The binder covers a patch of strands and loops, edged by helix, where aromatic side chains lie among charged and polar ones. This surface belongs to a peptidase C39-like domain-containing protein from Acidobacteriota.

Target sequence: MPSNINHWVPTEGLGQKTFQQCWYASYRMIYWSLGKNIDSVKTKLETVIDFPEAMKEGLLDNDYMKCATALGFDAWLGKHFNQKRGWSDVGMSDGAEALYAVLKKGPVWVSRKNDSGSFHITVLRGYDDSDGYFVYNNPYPGPKDAVVQRMRSDFYARGITYAAGSVQRSRK

The starting design is a helical minibinder of 76 residues: MRKATEEELEEAAEEFKEYLEKMKGVDPTHEELMREHNKLIEKREKEGVDSEDLRSFLFDNVFYGALEDLEKFKRQ

Here is the predicted structure of the unmutated complex.
């Protein structure tokens, strides 16, 4: 039985400023939760991606791995988590179980694809063992605060973007 | 109230997509999109379905994308 997880990840002042900046807000929330200087997210990333373009138009999935490496994050191929089939013996899909294993060690930057094909990044932070829901910070609606939301674990996982780096977590 | 089944969530999402298809060329406002979103949720609430999953599922699968499309349209 997967046990309860509740990582502290702040929301105040950490919402996304534009629709194109969910990735940036989510990195800042994780850095803050780790006690790191959130201003360093920008300084680290501007050396490895076209940061002004990403802030204006959104982060390209081809850049996910570069961001993870620059920020000191482990990263996974998202396709491994976006699996629709099967409920496990514990009420989780295979993809949700894999994501739970990542979540056990800290908050997770997660890229999820909507039906229009665009990406939205959220910060997975918890698992409620009373009902099998993932708990995450959504940087929308911003621009001030992120909000805490909940979704059934298999629904959350099956939305994950296929690309490499769609799931990221700080090393240790 | 009871939790939505997967089929009920997918049906709600498809209903919202059908609405968006009808609204092609009309360019609904954010408020009109929100009203339709809420209507679909309220319909299921009247049937005894808890709204937490409906809100999260509809947001992530359809509503956020519709808002993003509206925002892109304004920038052009």
């Amino acid at each position: 039985m997967p046990s309860n997880i509740n990582h502290w990840v702040p929301t105040e002042g950490l919402g996304q400023k534009t629709f194109q900046q969910c990735w940036y807000a989510s990195y800042r929330m994780i850095y803050w939760s780790l006690g790191k200087n959130i201003d360093s997210v920008k300084t680290k990333l501007e050396t490895v991606i076209d940061f002004p373009e990403a802030m204006k138009e959104g982060l390209l999935d081809n850049d996910y791995m570069k961001c993870a490496t620059a920020l000191g994050f482990d990263a996974w191929l998202g396709k491994h988590f976006n699996q629709k089939r099967g409920w496990s013996d514990v009420g989780m899909s295979d993809g949700a179980e894999a994501l739970y294993a990542v979540l056990k060690k800290g908050p997770v930057w997660v890229s999820r694809k909507n039906d229009s094909g665009s990406f939205h990044i959220t910060v997975l932070r918890g698992y409620d063992d009373s009902d099998g829901y993932f708990v995450y910070n959504n940087p929308y609606p911003g621009p001030k605060d992120a909000v805490v939301q909940r979704m059934r674990s298999d629904f959350y996982a099956r939305g994950i973007t296929y690309a490499a780096g769609s799931v990221q977590r700080s090393r240790k | 109230m009871r939790k939505a089944t997967e089929e009920e969530l997918e049906e709600a999402a498809e209903e919202f997509k059908e609405y968006l298809e009808k609204m092609k060329g009309v360019d609904p406002t954010h408020e009109e999109l929100m009203r339709e979103h809420n209507k679909l949720i309220e319909k299921r609430e009247k049937e005894g379905v808890d709204s937490e999953d409906l809100r999260s599922f509809l947001f992530d699968n359809v509503f956020y994308g519709a808002l993003e499309d509206l925002e892109k349209f304004k920038r052009q």

Every structure and outcome here comes from computation, with nothing measured at the bench. Each trial is compared with the baseline, the best design up to that point.

What does glutamate in place of Asp60, in the binder's third helix, do?

Prediction: The substitution is predicted to be very helpful. Like aspartate, glutamate forms a salt bridge with the target's Arg112 and rests against Met151, but it also hydrogen-bonds to Asn138. The extra reach probably suits this polar site, although binder Glu68 loses its hydrogen bond to target Ser118. Glu60 enters the baseline.

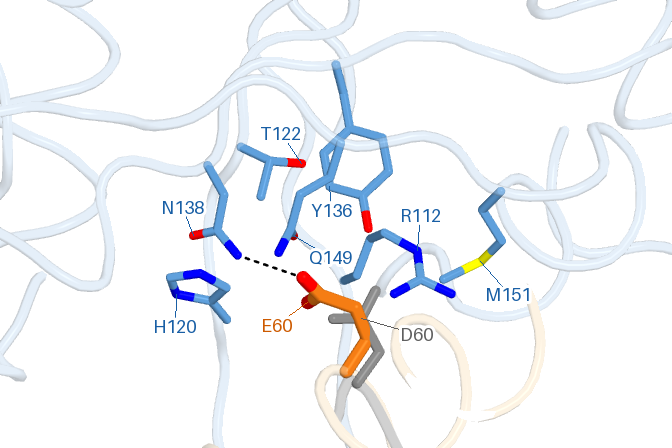
Glutamate (orange) in place of Asp60 (gray), with target residues in blue, including Arg112, Asn138 and Met151. In every panel, a dashed line is a polar contact in that particular model; only those that persist from model to model count as bonds in the text.

How does proline in place of Glu6, in the first helix, fare?

Prediction: It is expected to be very harmful. Glutamate pairs with the target's Lys84 and Arg158 and touches Phe155; with proline, no reliable complex emerges. Losing the charge may matter, as may proline's lack of a backbone NH for helical hydrogen bonding.

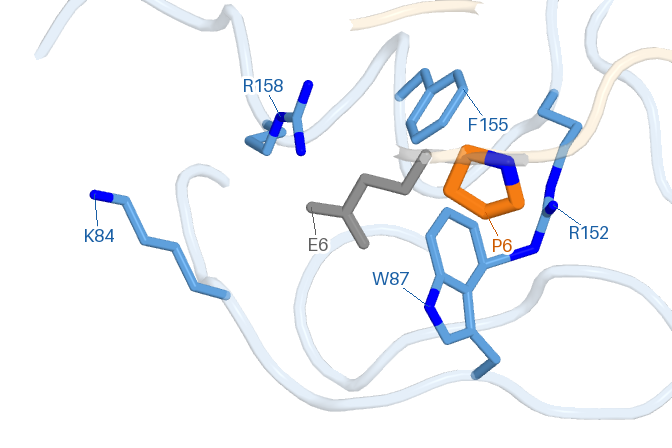
Proline in place of Glu6, near target Lys84, Phe155 and Arg158.

What about glutamate in place of Asp53, in the third helix?

Prediction: Harmful. Both acids hydrogen-bond to the target's Tyr133 and lie against Tyr133 and Arg152. Glutamate trades the salt bridge with Arg152 for a hydrogen bond to its backbone, while binder Lys3 gains one to the backbone of target Asp131. These exchanges do not clearly explain the decline, and Asp53 stays.

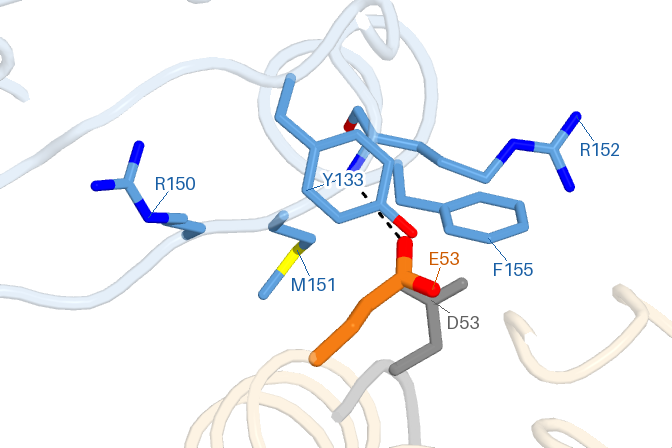
Glutamate in place of Asp53, beside target Tyr133 and Arg152.

What follows from asparagine in place of Asp27, in a binder loop?

Prediction: This is predicted to be helpful. Neither side chain keeps contact with the target, though binder Val62 now settles against target Asp115. Any benefit from removing the charge is presumably indirect. Asn27 joins Glu60 in the baseline.

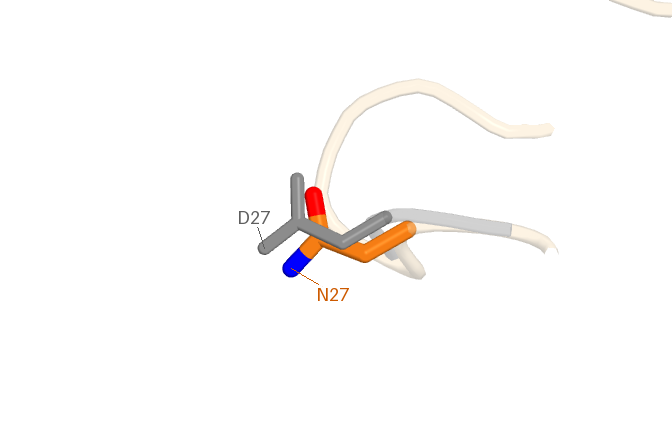
Asparagine in place of Asp27, with no target residue near enough to draw.

Suppose the binder takes alanine in place of Lys17, glutamate in place of Asp53 and arginine in place of Glu68?

Prediction: Together they are predicted to be very harmful. Position 17, in the first helix, gives up its salt bridge with the target's Asp115. Glu53 adds contacts with target Arg152 and Phe155, and position 68, in the third helix, leaves target Phe19 to hydrogen-bond to the backbone of Phe119. Binder Glu60 also loses its hydrogen bonds to target His120 and Asn138. The blame cannot be assigned to one substitution.

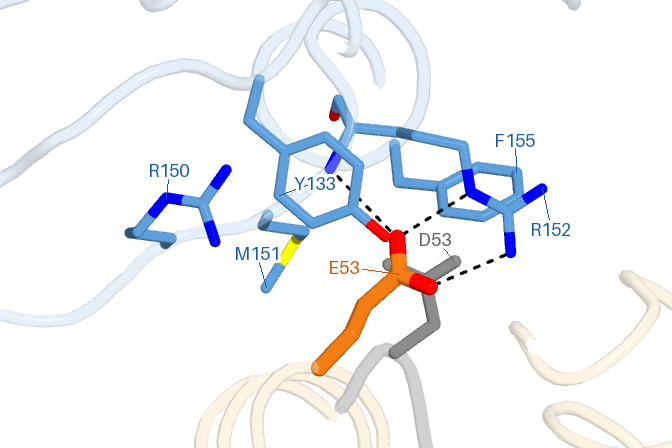
Glutamate in place of Asp53, among target Tyr133, Arg152 and Phe155.

And tyrosine in place of Glu6, with aspartate in place of both Tyr64 and Glu68?

Prediction: The set comes out as very harmful, with no dependable placement of the binder. In the baseline, Glu6 pairs with target Arg158 and Glu68 touches Phe19. Tyr64, in the third helix, nestles among the target's Phe19, His120 and Tyr140, hydrogen-bonding to Gln16 and the Phe19 backbone. A small acid seems a poor match for those rings, but its effect is not isolated.

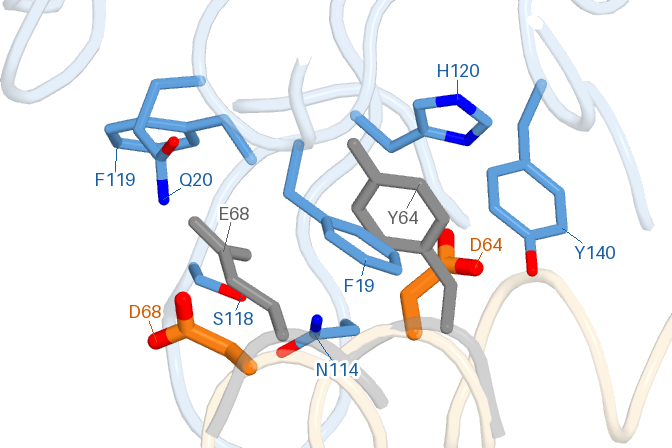
Aspartate in place of Tyr64 and Glu68, overlaid on the earlier design's pose near target Phe19, His120 and Tyr140.

What does glutamate in place of Asp53 do alone, now that Asn27 is present?

Prediction: Again it is predicted to be harmful. Aspartate here engages only the target's Tyr133. Glutamate keeps that contact, touches Phe155, and gains both a salt bridge with Arg152 and a hydrogen bond to its backbone. Meanwhile, binder Glu60 meets target Tyr136 but loses its hydrogen bond to His120. Glutamate falls short with or without the salt bridge, which suggests that its length is a poorer fit.

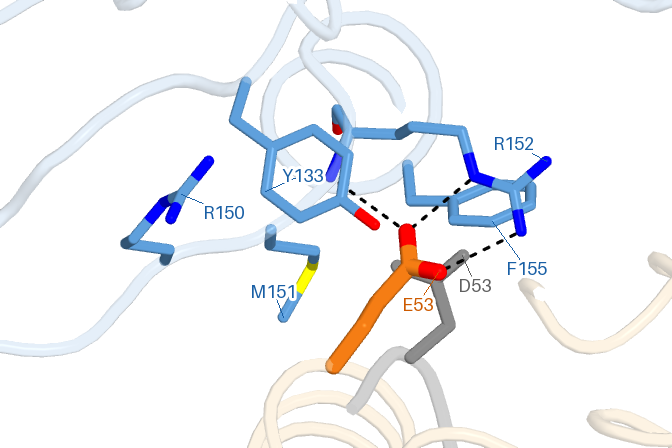
Glutamate in place of Asp53, with target Tyr133, Arg152 and Phe155.

How does the third helix respond to valine in place of Leu67?

Prediction: The substitution is very harmful in the model. Both residues touch the target's Phe19 and Tyr140, but shorter, branched valine probably fills the space less well. Binder Tyr64 switches a hydrogen bond from target Gln16 to His120, and binder Glu60 loses its own to His120.

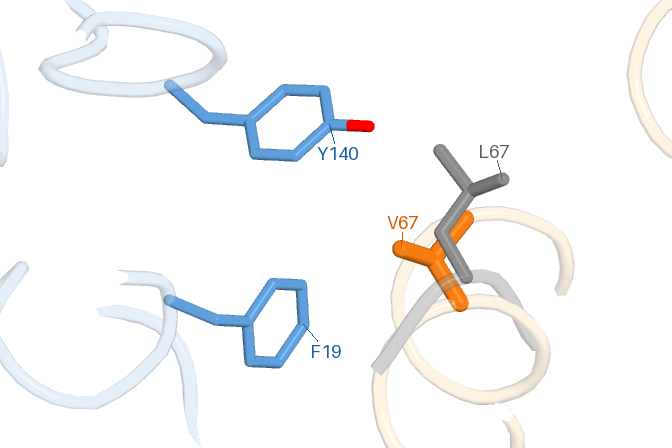
Valine in place of Leu67, next to target Phe19 and Tyr140.

What comes of proline in place of Lys3, with phenylalanine in place of both His37 and Val62?

Prediction: Very harmful, and no trustworthy complex is found. In the baseline, the binder's loop residue Lys3 lies on target Tyr133 and hydrogen-bonds to the Asp131 backbone. His37, in the second helix, has no lasting target contact, and Val62, in the third, touches target Asp115. Lost contacts or added bulk could be responsible.

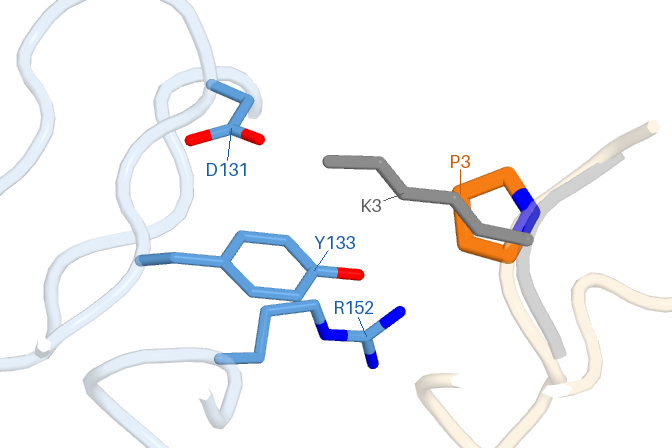
Proline in place of Lys3, near target Asp131, Tyr133 and Arg152.

What about arginine in place of Leu67?

Prediction: Arginine is expected to be very harmful. Leucine's contacts with the target's Phe19 and Tyr140 disappear, and binder Glu71 also leaves Phe19. New hydrogen bonds, including one from binder Asp69 to target Ser116, do not compensate. Taken with valine, this suggests that the site needs a nonpolar side chain of about leucine's size and shape.

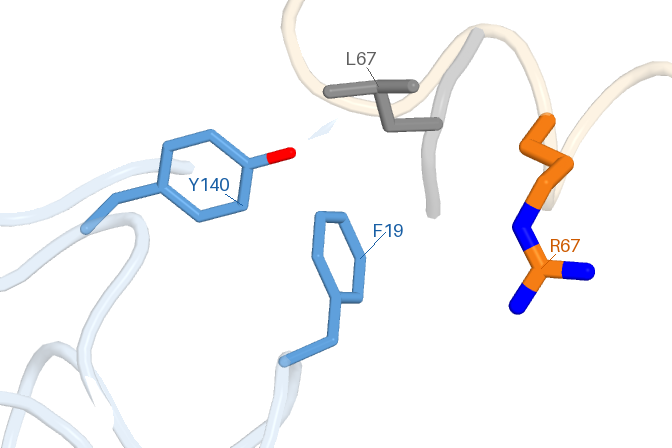
Arginine in place of Leu67, shown with target Phe19 and Tyr140.

What happens with lysine in place of Leu9, in the first helix?

Prediction: This is predicted to be very harmful. Leucine rests on the target's Phe155, whereas the lysine variant has no convincing bound arrangement. A positive charge is probably unwelcome at a nonpolar contact close to target Arg152.

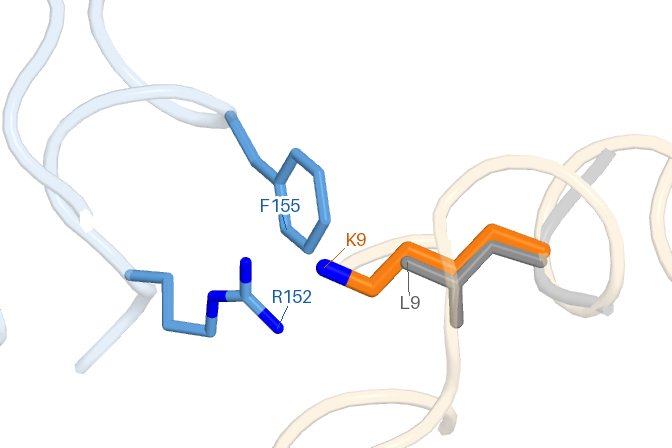
Lysine in place of Leu9, overlaid on the earlier design's pose beside target Arg152 and Phe155.

How does phenylalanine in place of Asp53 compare?

Prediction: It proves very harmful in the model, leaving the binder's position uncertain. The ring cannot reproduce aspartate's hydrogen bond to target Tyr133. As with glutamate, a larger side chain may simply fit badly here.

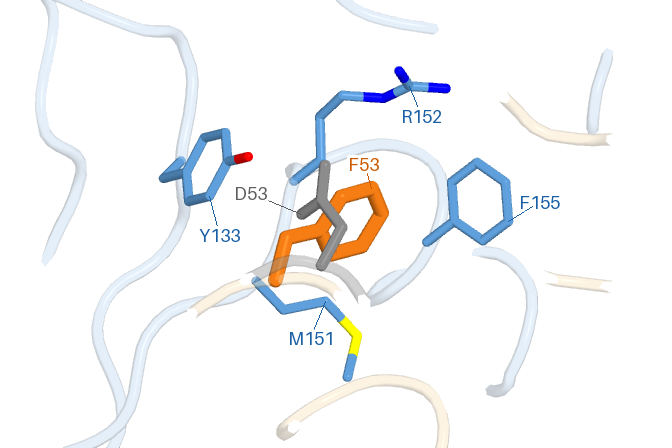
Phenylalanine in place of Asp53, near target Tyr133, Arg152 and Phe155.

What does tryptophan in place of Glu60 bring?

Prediction: Tryptophan is predicted to be very harmful. Glutamate hydrogen-bonds to the target's His120 and Asn138 and touches Met151. Tryptophan spreads across Arg112, His120, Thr122, Tyr136 and Met151, with hydrogen bonds to Tyr136 and Asn114 instead. Yet binder Ala4, Ser56 and Asn61 lose backbone-mediated hydrogen bonds to target Arg152, Arg150 and Asp115, respectively. The bulky ring seems to gain local contact by displacing the rest of the binder.

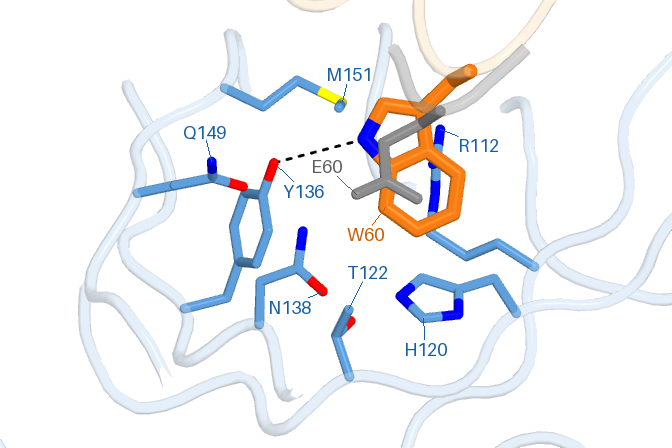
Tryptophan in place of Glu60, among target Arg112, His120, Tyr136, Asn138 and Met151.

Suppose the third helix carries threonine in place of Asp53, tyrosine in place of Gly65 and leucine in place of Glu68?

Prediction: The combination is predicted to be very harmful, and its pose is unreliable. In the baseline, Asp53 hydrogen-bonds to target Tyr133, Gly65 only grazes target Asn114 and Ser118, and Glu68 touches target Phe19. Tyrosine may crowd the space that glycine leaves, but the three effects cannot be separated.

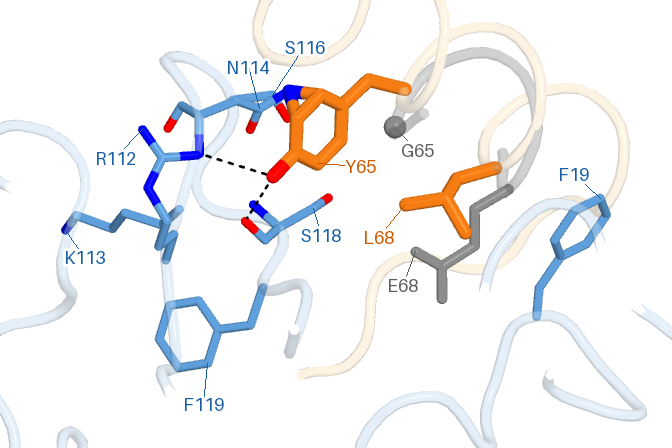
Tyrosine in place of Gly65 and leucine in place of Glu68, near target Phe19, Asn114 and Ser118.

What of glutamine in place of Glu10, proline in place of Ser51 and aspartate in place of Glu71?

Prediction: Together these are predicted to be helpful. Position 10, in the first helix, loses its salt bridge with target Arg158 and now only brushes it. In the third helix, position 51 stays clear of the target, while position 71 keeps touching target Phe19 but drops its hydrogen bond to Gln20. Binder Ala4 and Ser56 also lose contacts, so the interface does not explain the gain. Proline might steady the start of its helix, but no substitution can be credited alone. All three are kept.

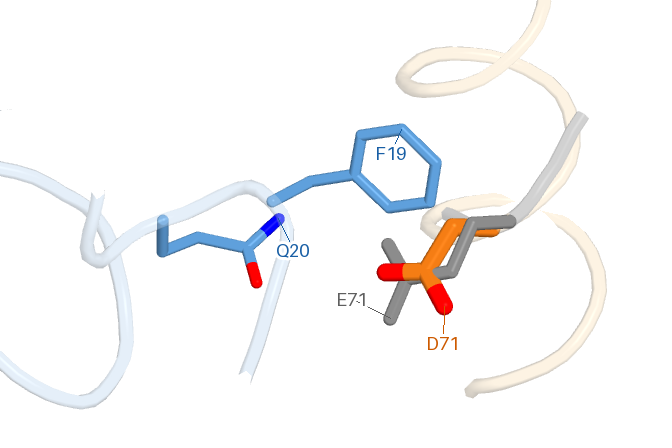
Aspartate in place of Glu71, beside target Phe19 and Gln20.

The best design overall carries Gln10, Asn27, Pro51, Glu60 and Asp71. It is predicted to be far better than the start, with a confidently modelled interface.

Final sequence: MRKATEEELQEAAEEFKEYLEKMKGVNPTHEELMREHNKLIEKREKEGVDPEDLRSFLFENVFYGALEDLDKFKRQ

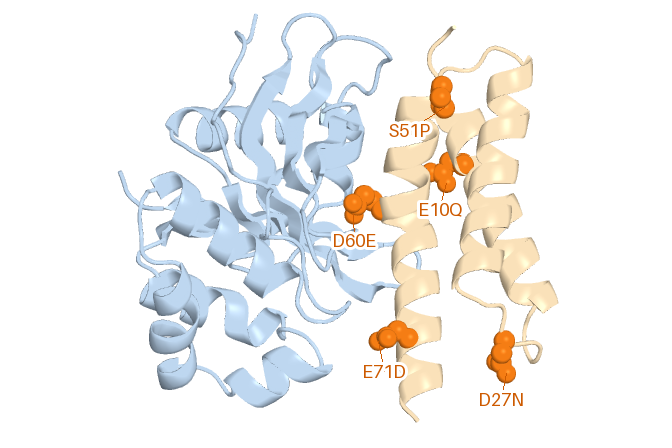
The final complex, with the target pale blue, the binder pale orange and the side chains that differ from the start as orange spheres.

So what does this target want from a binder? The predictions favor a third helix that offers glutamate at 60 to the target's His120 and Asn138, compact aspartate at 53 to Tyr133, and leucine at 67 to Phe19 and Tyr140. Binder Tyr64 sits among the same aromatic rings, though it is never changed alone. From the first helix, they favor leucine at 9 against target Phe155 and glutamate at 6 toward Lys84 and Arg158.

They disfavor proline at binder position 6, positive charge at 9 or 67, shortening to valine at 67, larger residues at 53 and a bulky ring at 60. Throughout, a side chain's fit appears to matter more than how many new contacts it makes.